A serine beside a patch of phenylalanines marked the binding site on the target, acyloxyacyl hydrolase from Nibricoccus aquaticus. The binder was a 64-residue miniprotein with two helices. Every structure and every effect on binding described here was computed, not measured.

Target sequence: MTNHVTLAVQADSSMSSFKSLALVVTFLLSRLPLVHASASAEAPASIADDRLVFHGGVSGLFDSEKPPAIALEYRWSASKAGLQPWLGAGWATDGAIFAGGGLLHTWRVASRWELVTGFGPVYYDRHEGLDLGSQLEFYSFAEAGWEISPGRRLLLRFAHISNASMSEINPGTELLTLGFSLRLP

Starting binder: MSKKKRKKLKKFFSLVLYLIEMQFLDFKTNGLKKDGDGDGFTKKLIKELEKKKKKRFKKFKKEF

The binder's first helix formed the starting interface. Its L19 and I20 lay against the phenylalanine patch, while Q23 and D26 hydrogen-bonded to the serine, target S162. Binder M22, F27, N30 and K34 met the surrounding strands and loops.

## Round 1: K52L

Leucine replaced binder K52, a second-helix residue with no lasting target contact. The variant came out far behind the starting design in the prediction. It had no reliable bound pose, a result the contacts did not explain, and the start remained the current lead.

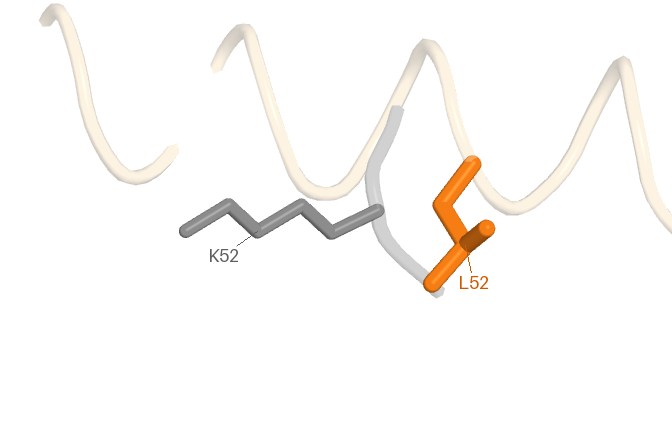
K52L is overlaid on the earlier pose, with the old side chain gray and the new orange; target residues, blue in close-ups, are too distant to appear here. Here and below, any dashes link polar atoms that lie close in one sampled model; a bond that most other predictions lack is treated as absent in the text.

## Round 2: I20E, Q23M, K34Q

Three first-helix residues changed together. I20 had touched target F119, and Q23 had lain against F119 and F138 while hydrogen-bonding to S140, S162 and the strand backbone. K34 had met target F62 and G172 and formed salt bridges with D63 and E174.

In the prediction this combination fell far behind, and it could not be placed with confidence. Lost hydrogen bonds, lost charge pairing or a carboxylate beside an aromatic ring could each have contributed.

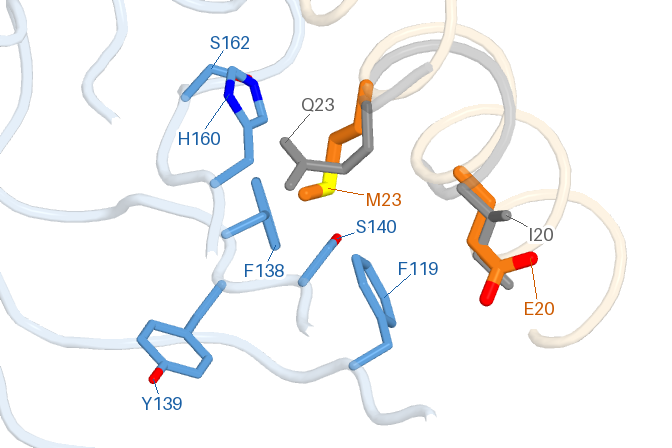
Q23M and I20E are overlaid on the earlier pose near target F119, F138, S140 and S162.

## Round 3: K53Q

Binder K53, in the second helix, had only grazed target S165 and N170. With glutamine there, the design came out ahead in the prediction and became the current lead.

Q53 merely brushed S165, but binder Y18 now rested on target A164 and M166, and binder F60 on M166. The benefit was probably indirect, with both helices settling against this loop.

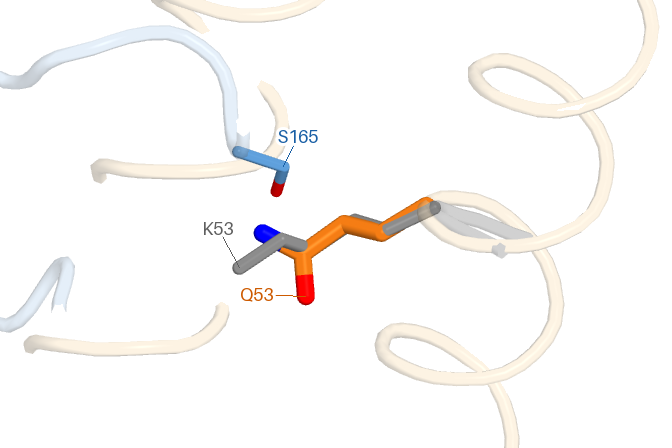
K53Q appears beside target S165, with the old binder overlaid on the new pose.

## Round 4: I20V, F27W, F57L

Binder I20 had contacted target F119, F27 had sat among target F18, F158, H160 and E174, and F57 had skimmed S165. The three changes put the design far behind the current lead in the prediction. No dependable pose emerged. Tryptophan may have been too bulky, though its effect could not be separated from the others.

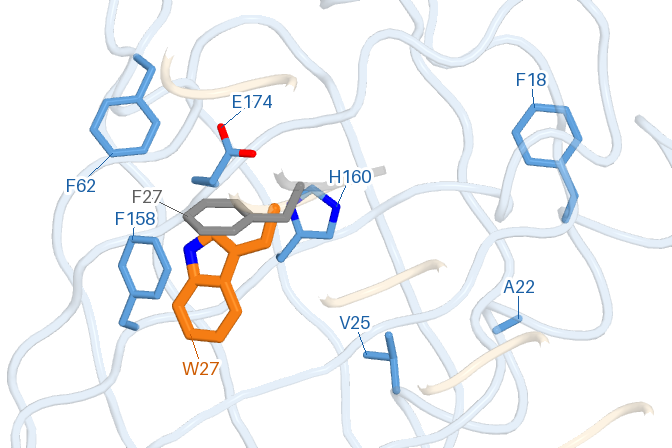
F27W is shown among target F18, F62, F158, H160 and E174.

## Round 5: D26N

An amide replaced the carboxylate of binder D26, which had hydrogen-bonded to target S162, N170 and the backbone of A164. The prediction placed this variant far behind, without a trustworthy pose. Asparagine is similar in size but uncharged, and it trades an acceptor oxygen for a donor. The site therefore seemed to need the carboxylate's ability to accept hydrogen bonds at both oxygens.

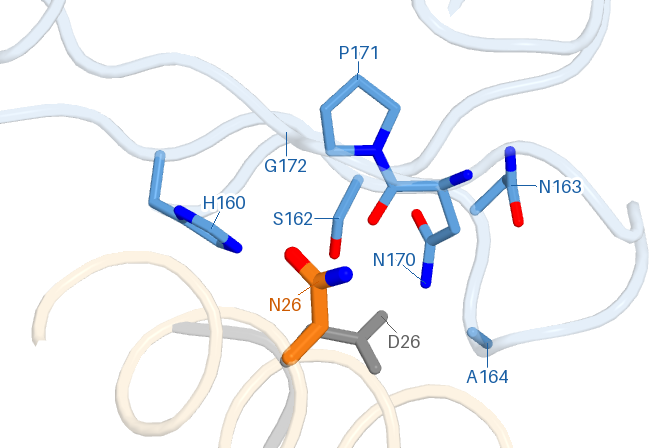
D26N is overlaid on the earlier pose beside target S162, A164 and N170.

## Round 6: M22Y

Binder M22, which had rested on target A164, became tyrosine. The design came out far behind in the prediction, and its placement was uncertain. A rigid ring probably fitted this loop less readily than flexible methionine.

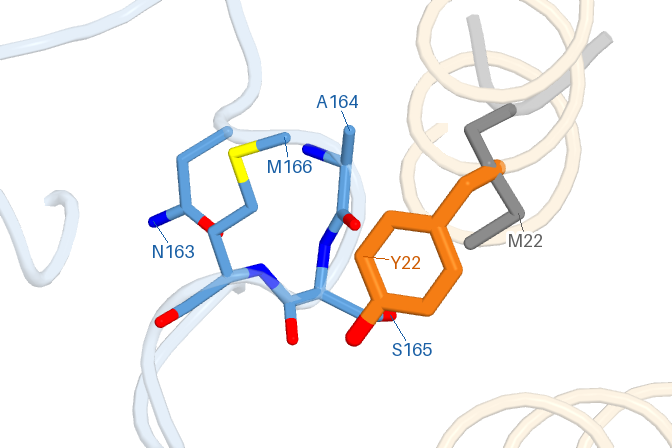
M22Y is overlaid on the earlier pose near target N163, A164, S165 and M166.

## Round 7: F27Y

This change added a hydroxyl to binder F27, the ring lying against target F18, F158, H160 and E174. It left the design far behind in the prediction.

Y27 still met F158, H160 and E174 and touched target F62 in place of F18, while binder F60 lost target M166. Burying a hydroxyl without a hydrogen-bond partner may have been costly.

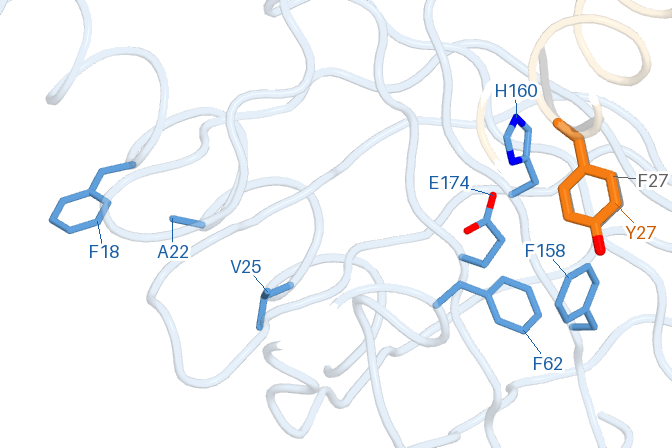
F27Y is shown with target F18, F62, F158, H160 and E174.

## Round 8: M22D

Aspartate took the place of binder M22, the neighbour of target A164. This variant finished far behind in the prediction, with no convincing bound arrangement. Taken with M22Y, the result suggested that the position needed a side chain both nonpolar and flexible.

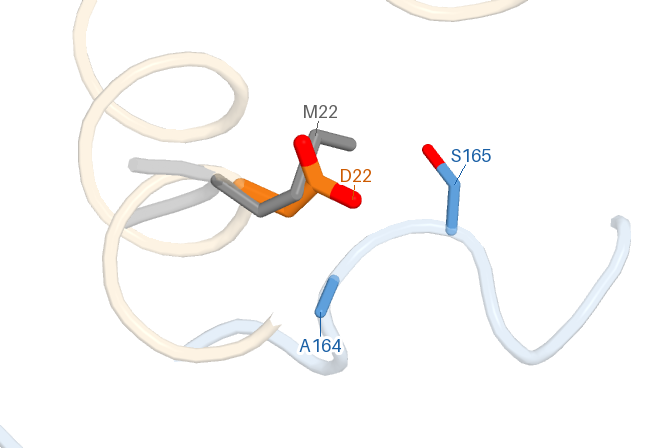
M22D is overlaid on the earlier pose beside target A164 and S165.

## Round 9: Q23R, F24W, D26S

Binder Q23 and D26 had supplied the hydrogen bonds around target S162, and F24 had touched target L29. Together the changes came out far behind in the prediction. The binder could not be reliably positioned. Arginine may have been too long and serine too short to preserve the network, but no single change was isolated.

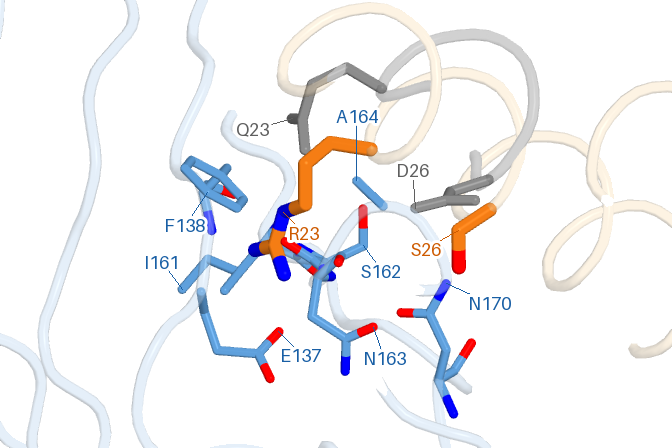
Q23R and D26S are overlaid on the earlier pose near target F138, S162, A164 and N170.

## Round 10: L17K

Lysine replaced binder L17, a first-helix residue with no persistent target contact. The prediction put the variant ahead, and it became the current lead, retaining K53Q.

The pose shifted, although K17 found no stable partner on the target either. Lysine may have suited an exposed position better than leucine, but the contacts offered no explanation.

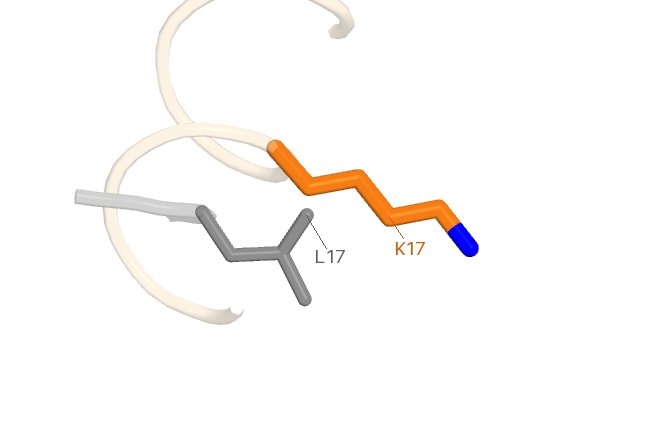
L17K is shown with no target residue near enough to draw.

## Round 11: L32K

Binder L32, late in the first helix and without a regular target contact, became lysine. This design came out behind in the prediction and was set aside. K32 gained no steady partner, the pose moved, and binder K34 lost a hydrogen bond to the backbone of target P171, which may have contributed to the setback.

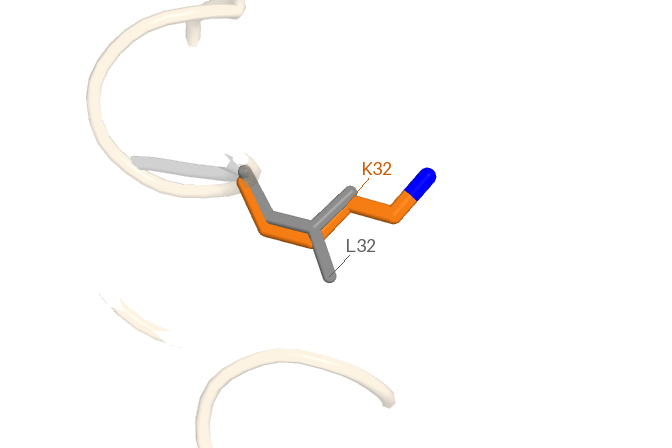
L32K is shown with no target residue within drawing range.

## Round 12: M22Y, G31S, D35T

Binder M22 had leaned on target A164, G31 had made no lasting contact, and loop residue D35 had grazed target K19. The trio landed far behind in the prediction and gave no credible pose. M22Y had done the same alone on an earlier lead, so little could be inferred about the other two changes.

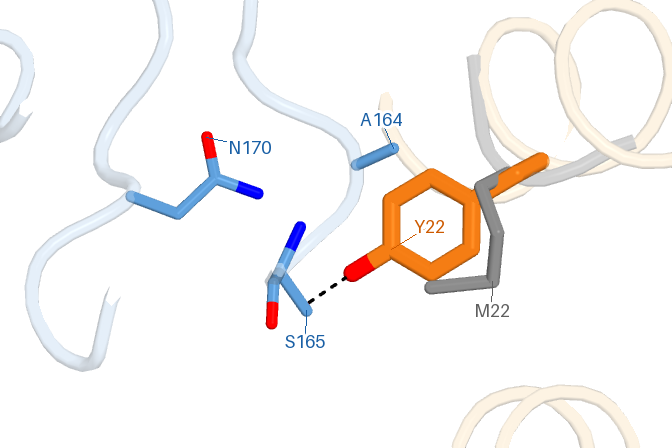
M22Y is shown near target A164, S165 and N170.

## Round 13: G31F, L32K, G38K

Binder G31 and L32 lay in the first helix and G38 in the following loop, none in steady contact with the target. The combination came out ahead in the prediction, and all three changes entered the current lead.

In a shifted pose, F31 lay against target F62 and binder F57 reached target M166, while neither lysine engaged the target. The new aromatic contact was a plausible source of the gain, although G31F was never tested alone. L32K, unfavorable by itself, was at least tolerated in this company.

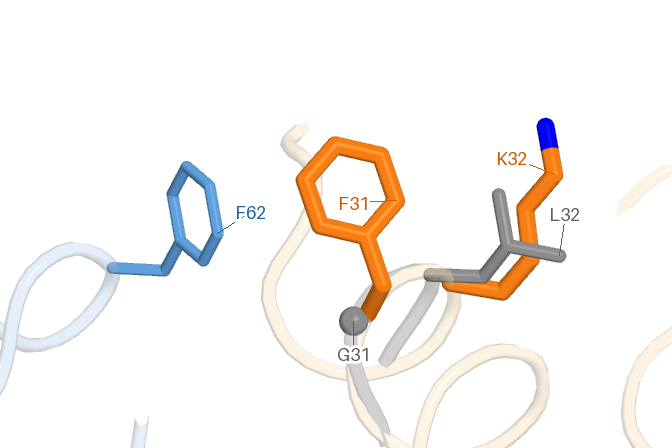
G31F and L32K are shown with target F62.

## Round 14: L9K, L45I, K52L

Binder L9, in the first helix, and L45 and K52, in the second, had all lacked sustained target contacts. The variant came out about level in the prediction, so the current lead stayed.

The pose shifted, and of the new residues only I45 brushed the target, at V9. The large penalty seen with K52L in round 1 did not recur, suggesting that its effect depended on the surrounding sequence.

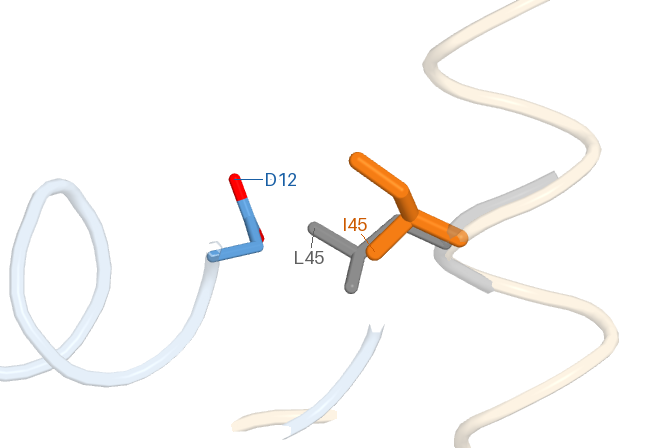
L45I appears near target D12, with the old binder overlaid on the new pose.

## Round 15: Y18W, D26A, F27N

Binder Y18 had touched target A164 and M166 and hydrogen-bonded to the A164 backbone. D26 had bonded to target S162, A164 and N170, and F27 had nestled among F62, F158, H160 and E174.

The prediction left this variant far behind, with no secure pose. Removing both the carboxylate and the phenyl ring probably disrupted the centre of the interface, though the share of each change was unknown.

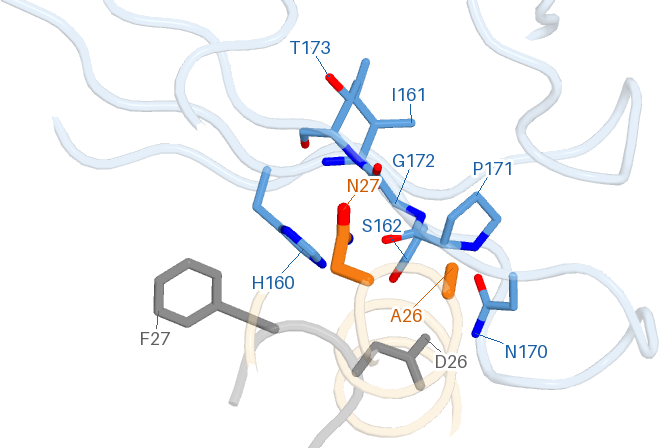
F27N and D26A are overlaid on the earlier pose near target H160, S162, N170 and P171.

## The final design and what the target favored

The best design came from round 13 and carried L17K, G31F, L32K, G38K and K53Q. It came out far ahead of the start in the prediction, with a confidently modelled interface.

Final binder: MSKKKRKKLKKFFSLVKYLIEMQFLDFKTNFKKKDGDKDGFTKKLIKELEKKQKKRFKKFKKEF

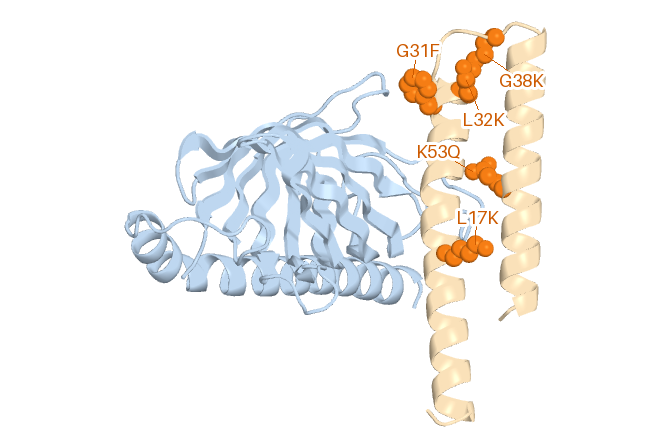
The whole final complex shows the target in pale blue and the binder in pale orange, with side chains that differ from the start as orange spheres.

The predictions favored a helix with a polar centre and nonpolar flanks. At the centre, binder Q23 offered an amide to target S140 and S162, and D26 a carboxylate to S162, N170 and the A164 backbone. Further along, binder N30 bonded to the backbone of target N170 and P171, and K34 paired its positive charge with target D63.

Around these, the favored design placed aliphatic L19 and I20 on the target's F119 and F138 patch, flexible M22 on A164, phenyl F27 against F158 and H160, and F31 on F62. The binder's aromatic Y18, F57 and F60 gathered around target M166.

The clearest things to avoid, in the predictions, were a neutral amide at binder position 26, tyrosine at 27, and tyrosine or aspartate at 22. Every predicted gain left the central residues intact and came from changes at positions that had made little or no contact with the target.